The target is an OsmC family peroxiredoxin from Actinomycetota.

Target sequence: MSSVSAPRAKVFEYEVEIDRHGTAAIPGGSSVSVPADWTPDHLLLAALVRCSIASLAYHAKRAGHEVRAIGAARGTITRRASDGRYAFTGIGLRIEAVLTPPATDDLSQLLEKAERDCFVGASLAIAPRYDWDVS

Starting binder sequence: DPNREAYRKAIEKAITGLRNAKTRKDESRQAFRLASFLDGALEDDPEFAKEYIGEVREVLGRAKDPKAKEYLEKILAALEQ

Co-folded model of the target and the binder:
Amino acid sequence: MSSVSAPRAKVFEYEVEIDRHGTAAIPGGSSVSVPADWTPDHLLLAALVRCSIASLAYHAKRAGHEVRAIGAARGTITRRASDGRYAFTGIGLRIEAVLTPPATDDLSQLLEKAERDCFVGASLAIAPRYDWDVS
Amino acid sequence: DPNREAYRKAIEKAITGLRNAKTRKDESRQAFRLASFLDGALEDDPEFAKEYIGEVREVLGRAKDPKAKEYLEKILAALEQ
């Protein structure tokens, strides 16, 4: 006799199309025109910062705080020693945030959860280094 | 008020950063920070945010980087409404 099955994991599905001019579009949705000086690596770093801020905001709200945040990221691409392929070998980001009301006892736990639950960060081949500045 | 103090720390750090900026890139970065945190403060506590109008005018008047000026002009206009 079959037992009650385990809960299934949530599934998130995303779709993006790029046209011949480099415009990114969500099928049936909005578009983003990317200026010529934005490389795919810039876009990946921007996605990492955005995802990390969203992750912080999510966990902070559950703990009773609203978040105002900005961030910056840097990445280095060079030949990996292991296989000679060009890829990110270092990624660092700094996130500056104001929490209202301020976190006191729970800040360390919030930051750990924010790093853990960022989908973009978790999907990278290397772990980003986080520099948090939260007041 | 702890909320005001949290904002004050972020805002005044950005003002200090603008006063000490050595490059246009750094000036733009600090102006972006100042505008961002003042925008949040303005939404949450307009009276508190508006206390910074004078300091925003000061750093705008000293700004050399066009992008920094743009950030500061936009937030100043919002504060003055």

All structures and changes in binding described here come from computation, not from measurement.

The first mutant carries N3D and is predicted to bind more weakly than the parent, the starting design. Binder Asn3 lies in the N-terminal loop against target Thr100, and Asp3 keeps that contact. The contacts do not explain the loss, though exchanging a neutral amide for a negative charge may be costly here.

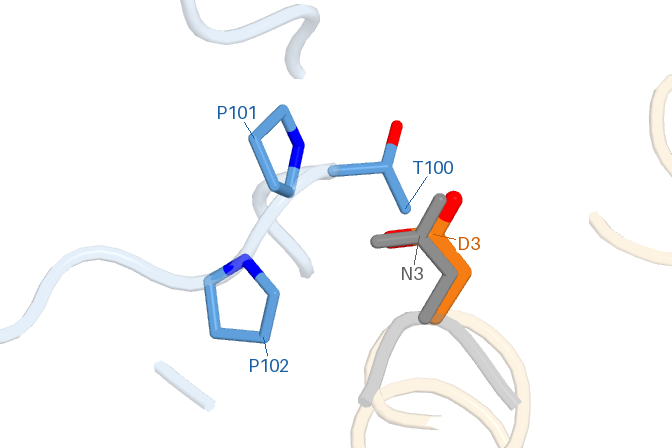
N3D near target Thr100, Pro101 and Pro102, with the old side chain in gray, the new one in orange and target residues in blue. Throughout, dashed lines are the polar contacts of just the one model drawn; a bond that most other predictions lack is treated as absent in the text.

Combining P2Y, Y7G and F37I makes predicted binding far weaker. In the parent, Pro2 touches target Pro102, Tyr7 in helix 1 rests on target Arg68, Val98 and Thr100, and Phe37 in helix 2 covers target Ile70, Glu96, Ala97 and Val98. The mutant cannot be placed reliably on the target. Losing both aromatic rings is a plausible cause, but the substitutions cannot be judged separately.

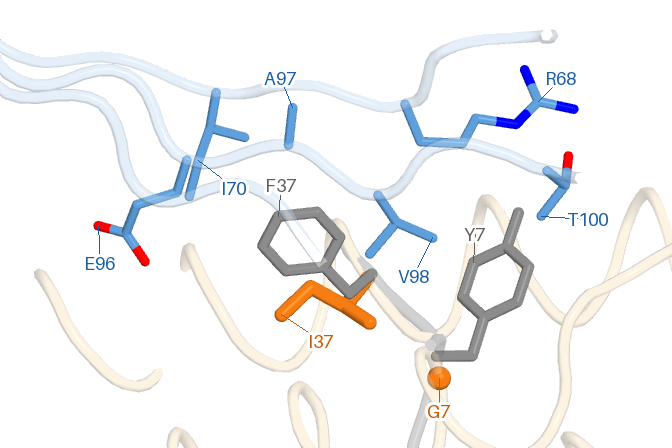
F37I and Y7G, overlaid on the parent's pose, with target Arg68, Ile70, Glu96, Val98 and Thr100.

Y7A alone is expected to hurt greatly, and leaves the binding mode uncertain. A methyl group cannot span target Arg68, Val98 and Thr100 as the tyrosine does, which suggests that the ring helps seat helix 1 in this parent.

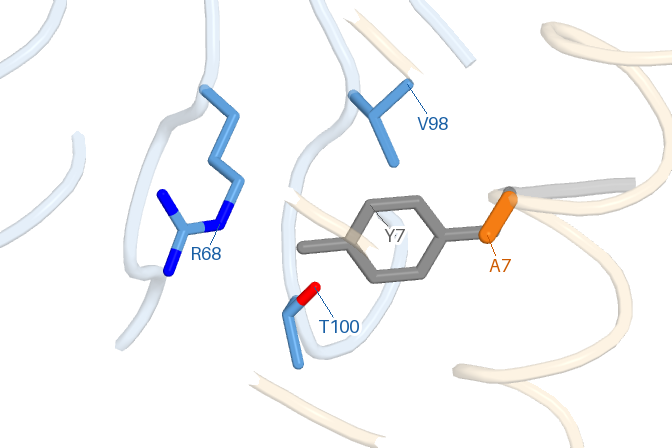
Y7A beside target Arg68, Val98 and Thr100.

With A6V, predicted binding is essentially unchanged. Ala6 in helix 1 hydrogen-bonds through its backbone to target Ser135. Val6 instead leans on target Val98 and Pro102, while binder Lys9 loses touch with Ser135. The gains and losses may cancel, and the parent is kept.

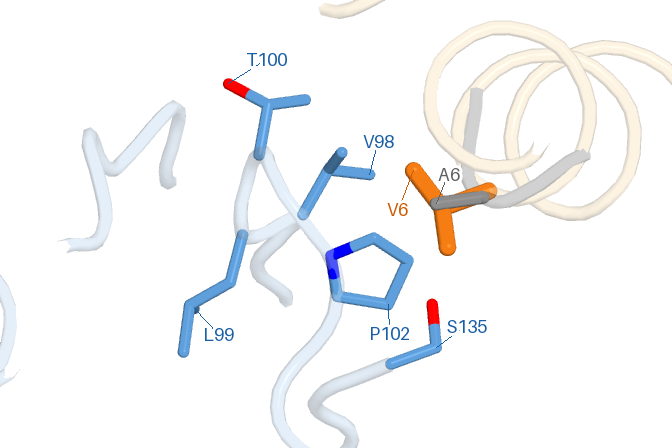
A6V among target Val98, Leu99, Thr100, Pro102 and Ser135.

E43D ranks about level with the parent and is not adopted. Both acids form a salt bridge from helix 2 to target Arg68, so the shorter side chain appears sufficient. Binder Lys25 also comes near the similarly charged target Arg74, with no evident net cost.

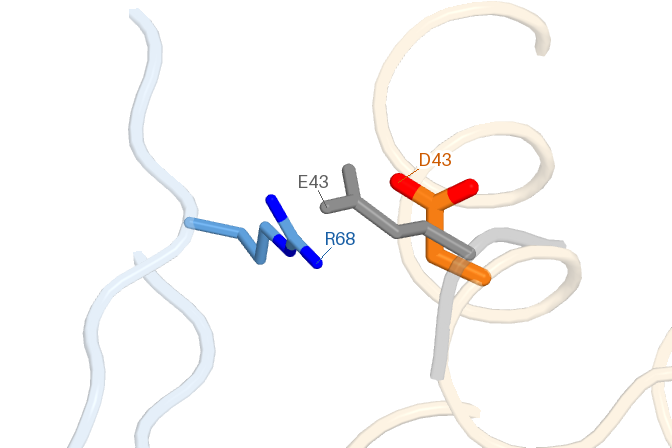
E43D opposite target Arg68.

The mutant with K9P, R24G and E27Q is predicted to bind more weakly. Lys9 touches target Ser135 and Pro9 does not, while binder positions 24 and 27 have no stable contact before or after. Binder Pro2 also leaves target Pro102, and Tyr7 leaves target Thr100. Proline could distort helix 1 and glycine could loosen helix 2, but neither is tested alone.

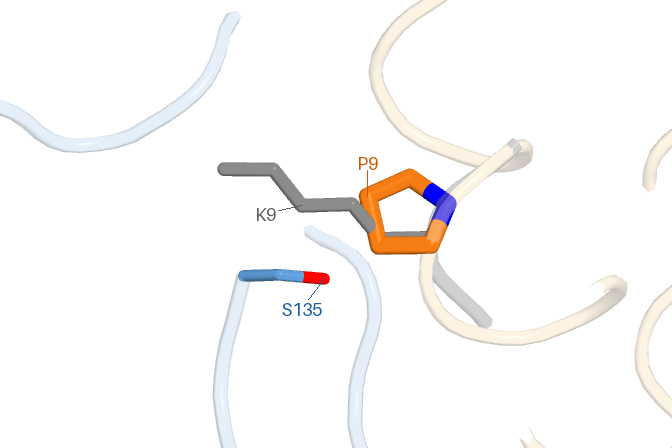
K9P next to target Ser135.

R33F ranks far worse, with no dependable model of the complex. Arg33 in helix 2 lies against target Ile70 and Glu96 and forms a salt bridge with the latter, despite the nearby positive charge of target Arg94. Phenylalanine offers nonpolar surface but cannot pair with an acid, so the salt bridge probably matters.

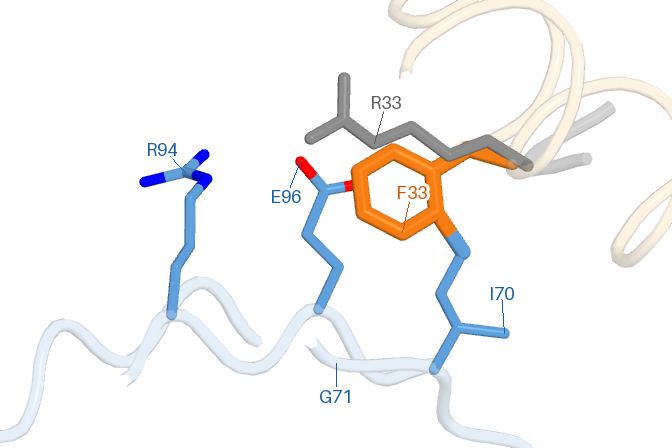
R33F with target Ile70, Gly71, Arg94 and Glu96.

A6L is expected to hurt severely. The parent's Ala6 sits close enough for its backbone to bond with target Ser135, whereas the leucine mutant finds no convincing placement. Since valine is tolerated, the likely limit is space, with the longer leucine holding helix 1 away from the target.

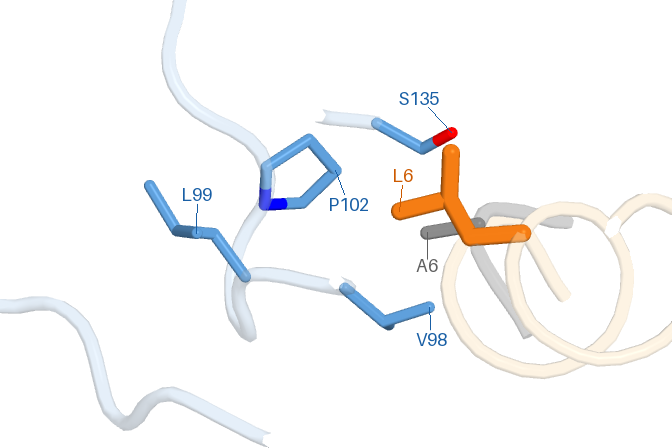
A6L near target Val98, Leu99, Pro102 and Ser135.

Predicted binding is much weaker with Y7P, and the position of the binder becomes uncertain. Like alanine, proline removes the ring that lies over target Arg68, Val98 and Thr100. It may also disturb the helix, though the alanine result suggests that losing the ring is enough.

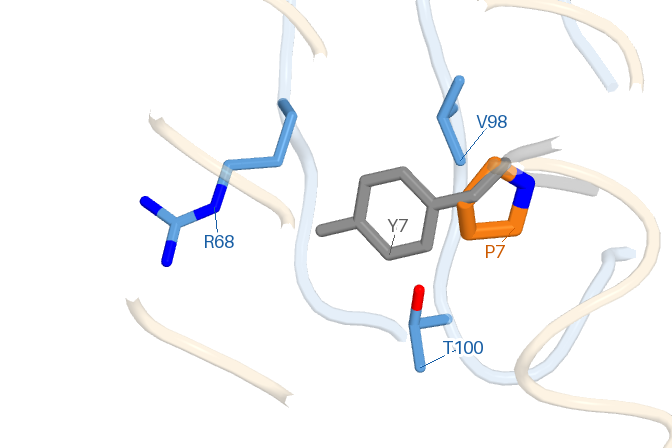
Y7P facing target Arg68, Val98 and Thr100.

The A10V mutant is predicted to bind more tightly and becomes the parent. Ala10 in helix 1 only grazes target Val98 and Ser135, while Val10 sits firmly against Val98, probably filling a small hydrophobic gap. Binder Ala6 keeps touching Ser135 but gives up its hydrogen bond, and Lys9 loses its contact there, so neither interaction appears essential.

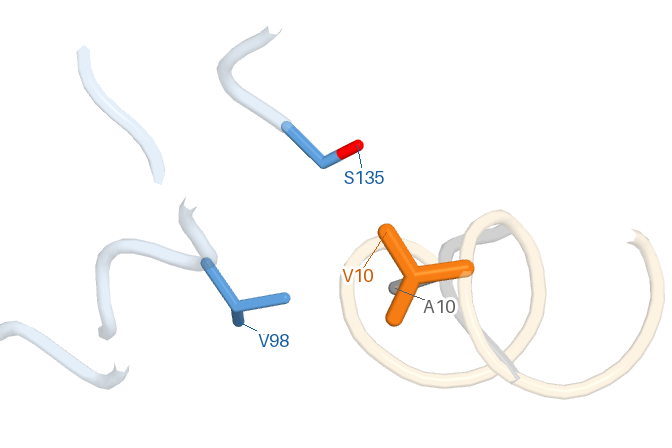
A10V beside target Val98 and Ser135.

Together, S28A, F37W and R62E rank worse than this parent. Binder positions 28, in helix 2, and 62, in helix 3, make no lasting contact in either form. Trp37 keeps the contacts of phenylalanine, reaches target Arg68 and hydrogen-bonds to target Glu96. However, binder Tyr7 comes away from target Val98 and Thr100, and Phe32 from target Ile70. This mutant cannot show which substitution is responsible.

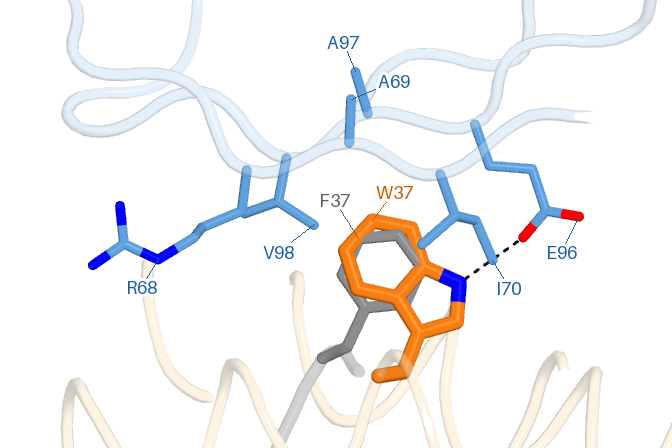
F37W over target Arg68, Ala69, Ile70, Glu96, Ala97 and Val98.

G40F is expected to help, and it joins A10V in the parent. Gly40 in helix 2 hardly reaches target Arg68, whereas Phe40 lies along the strand formed by target Arg68, Ala69 and Ile70. Binder Ser36 also meets Ile70, while Tyr7 loses target Thr100. The ring probably covers surface that glycine leaves bare, and replacing glycine may steady the helix too.

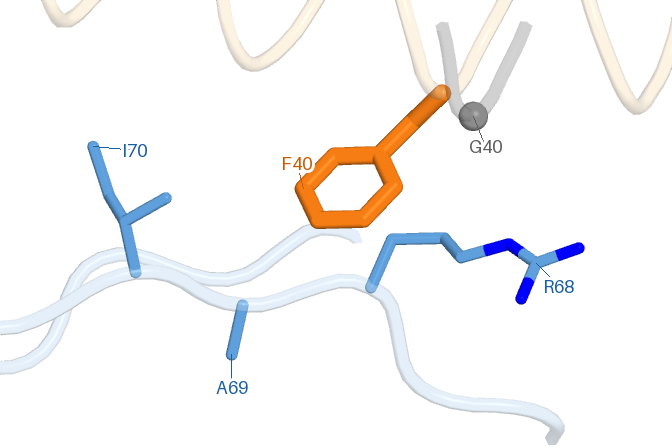
G40F alongside target Arg68, Ala69 and Ile70.

With F32M, F37P and F40M, predicted binding is far weaker and no reliable complex emerges. All of these phenylalanines touch target Ile70 in the parent, with Phe37 extending to target Glu96, Ala97 and Val98, and Phe40 to target Arg68 and Ala69. The mutant strips these rings from helix 2 and puts a proline within it. Either could be damaging, and their shares are unknown.

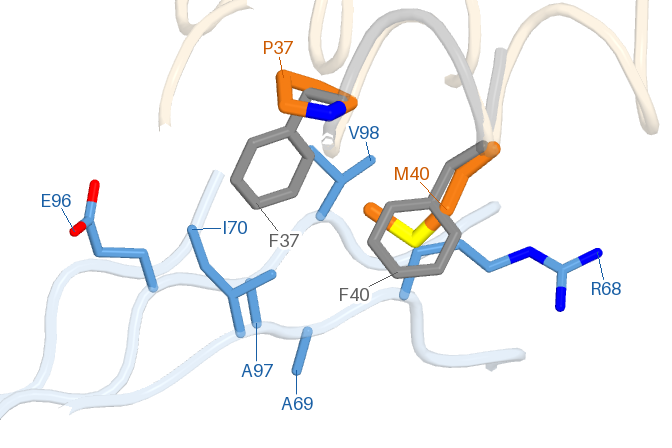
F37P and F40M, superimposed on the parent's pose, with target Arg68 to Ile70 and Glu96 to Val98.

F37W by itself leaves the ranking about the same, so the parent stands. The indole again adds contact with target Arg68 and a hydrogen bond to target Glu96, and binder Ala6 reaches target Val98. Meanwhile binder Pro2, Tyr7 and Phe32 lose target Pro102, Val98 and Ile70, respectively. The larger ring seems to gain about as much as it displaces.

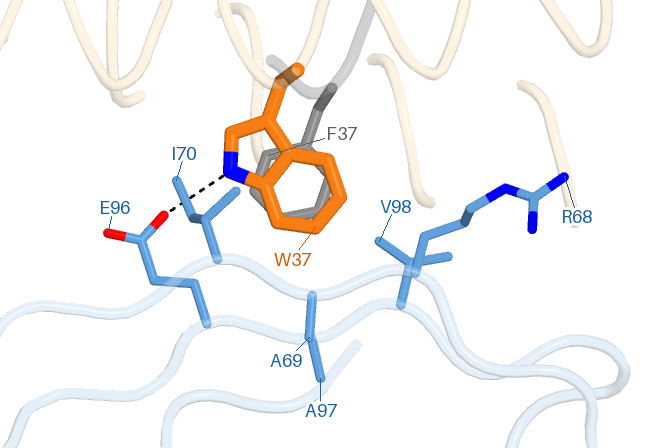
F37W against target Arg68 to Ile70 and Glu96 to Val98.

The mutant with D1T, I11V and F37W is predicted to bind more tightly, and all three substitutions are carried forward. Trp37 makes the same contacts as in the single mutant, with the same losses at binder Pro2, Tyr7 and Phe32. Asp1 has no stable contact and Thr1 just brushes target Thr100, while binder position 11 stays off the target.

The notable difference is binder Asn3, which now touches target Val98 and hydrogen-bonds to the backbone of target Leu99. Since F37W alone is neutral, the gain seems to need D1T, I11V or both, perhaps through repositioning of the N-terminal loop.

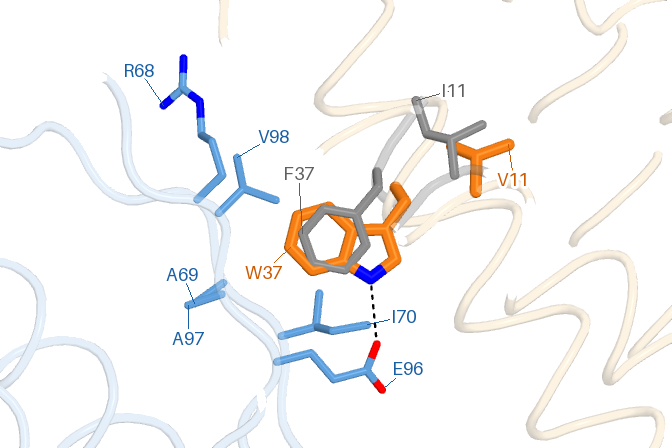
F37W and I11V, with target Arg68, Ala69, Ile70, Glu96, Ala97 and Val98.

W37N ranks far worse than the new parent. Asn37 retains a hydrogen bond to target Glu96 but gives up the indole's packing across target Arg68, Ile70, Glu96, Ala97 and Val98. New contacts from binder Tyr7, Val10 and Phe32 do not compensate. The packing thus appears more valuable than the hydrogen bond.

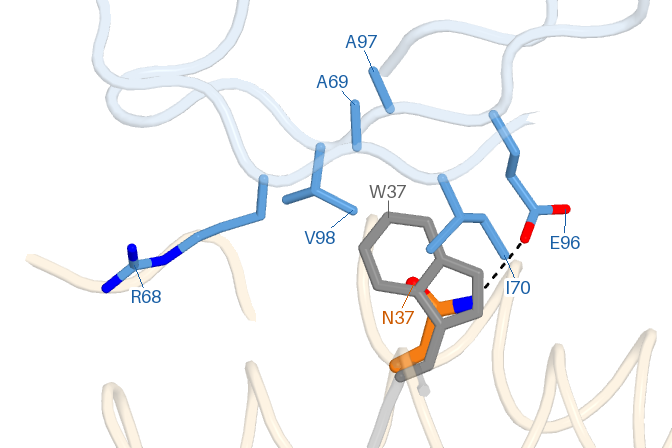
W37N near target Arg68 to Ile70 and Glu96 to Val98.

W37Q is also predicted to bind much more weakly. The longer amide likewise bonds to target Glu96 without replacing the ring's broad coverage. Binder Tyr7 gains target Val98 and Val10 gains Glu96, but Arg33 approaches the like-charged target Arg94. Extra reach seems of little use without nonpolar surface.

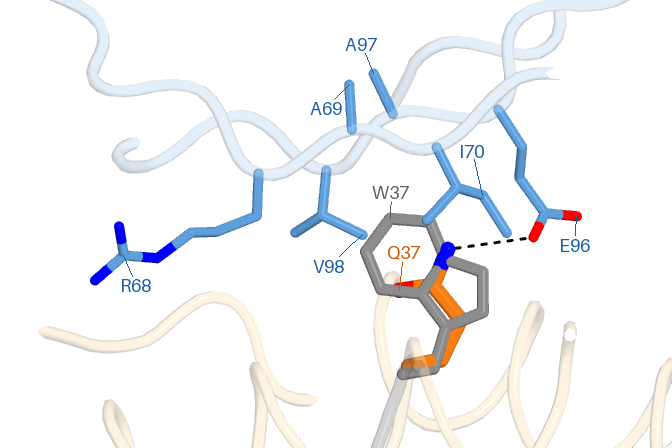
W37Q facing target Arg68 to Ile70 and Glu96 to Val98.

Predicted binding is far weaker with W37Y. Tyr37 hydrogen-bonds to target Glu96 and rests on target Ile70, but loses Arg68, Ala97 and Val98. Binder Tyr7 picks up target Val98, and Phe32 and Phe40 pick up Ile70, without making up the difference. Phenylalanine performs like tryptophan in the previous parent, so ring size alone is an unlikely explanation. The hydroxyl may instead hold the ring in a position that covers the site poorly.

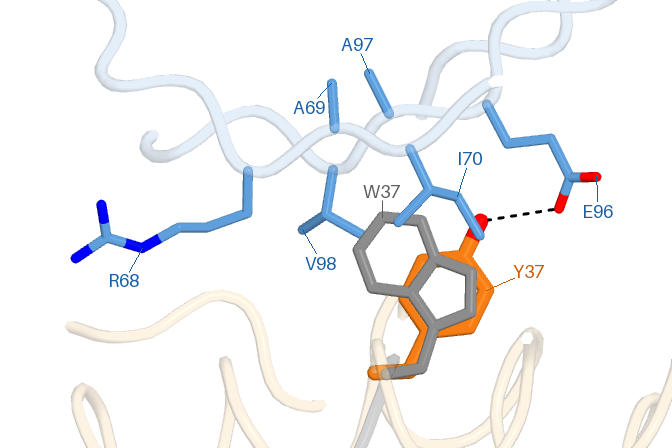
W37Y with target Arg68, Ala69, Ile70, Glu96, Ala97 and Val98.

The best design carries D1T, A10V, I11V, F37W and G40F. It ranks far better than the start, and its interface is modelled with confidence.

Final binder sequence: TPNREAYRKVVEKAITGLRNAKTRKDESRQAFRLASWLDFALEDDPEFAKEYIGEVREVLGRAKDPKAKEYLEKILAALEQ

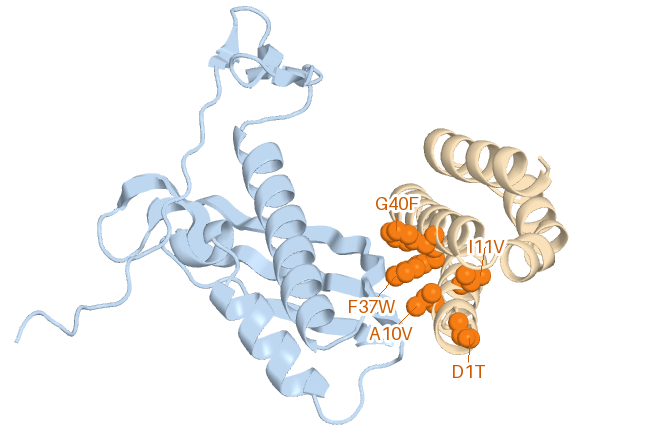
The final complex, with the target in pale blue, the binder in pale orange and side chains that differ from the start as orange spheres.

The predictions favor a binder that covers the target strands around Ile70 and Val98 with nonpolar side chains. Binder position 37 is central and suits tryptophan or phenylalanine, and phenylalanine at 40 extends the coverage along target Arg68 and Ala69. Helix 1 does best with compact residues against target Val98: alanine or valine at 6, and valine at 10. Tyr7 matters greatly in the starting design, though it has no steady target contact in the final one.

Around this patch, the models favor binder Arg33 paired with target Glu96, and a neutral Asn3, which ends up bonded to the backbone of target Leu99. Acids at binder positions 43 and 44 pair with target Arg68, with either length accepted at 43, and binder Lys13 pairs with target Asp133, though the value of these pairs is untested.

The predictions argue against asparagine, glutamine or tyrosine at binder position 37, even though each keeps the hydrogen bond. They also disfavor leucine at 6, aspartate at 3, phenylalanine at 33 and alanine or proline at 7, and every mutant with a proline introduced into an interface helix ranks worse.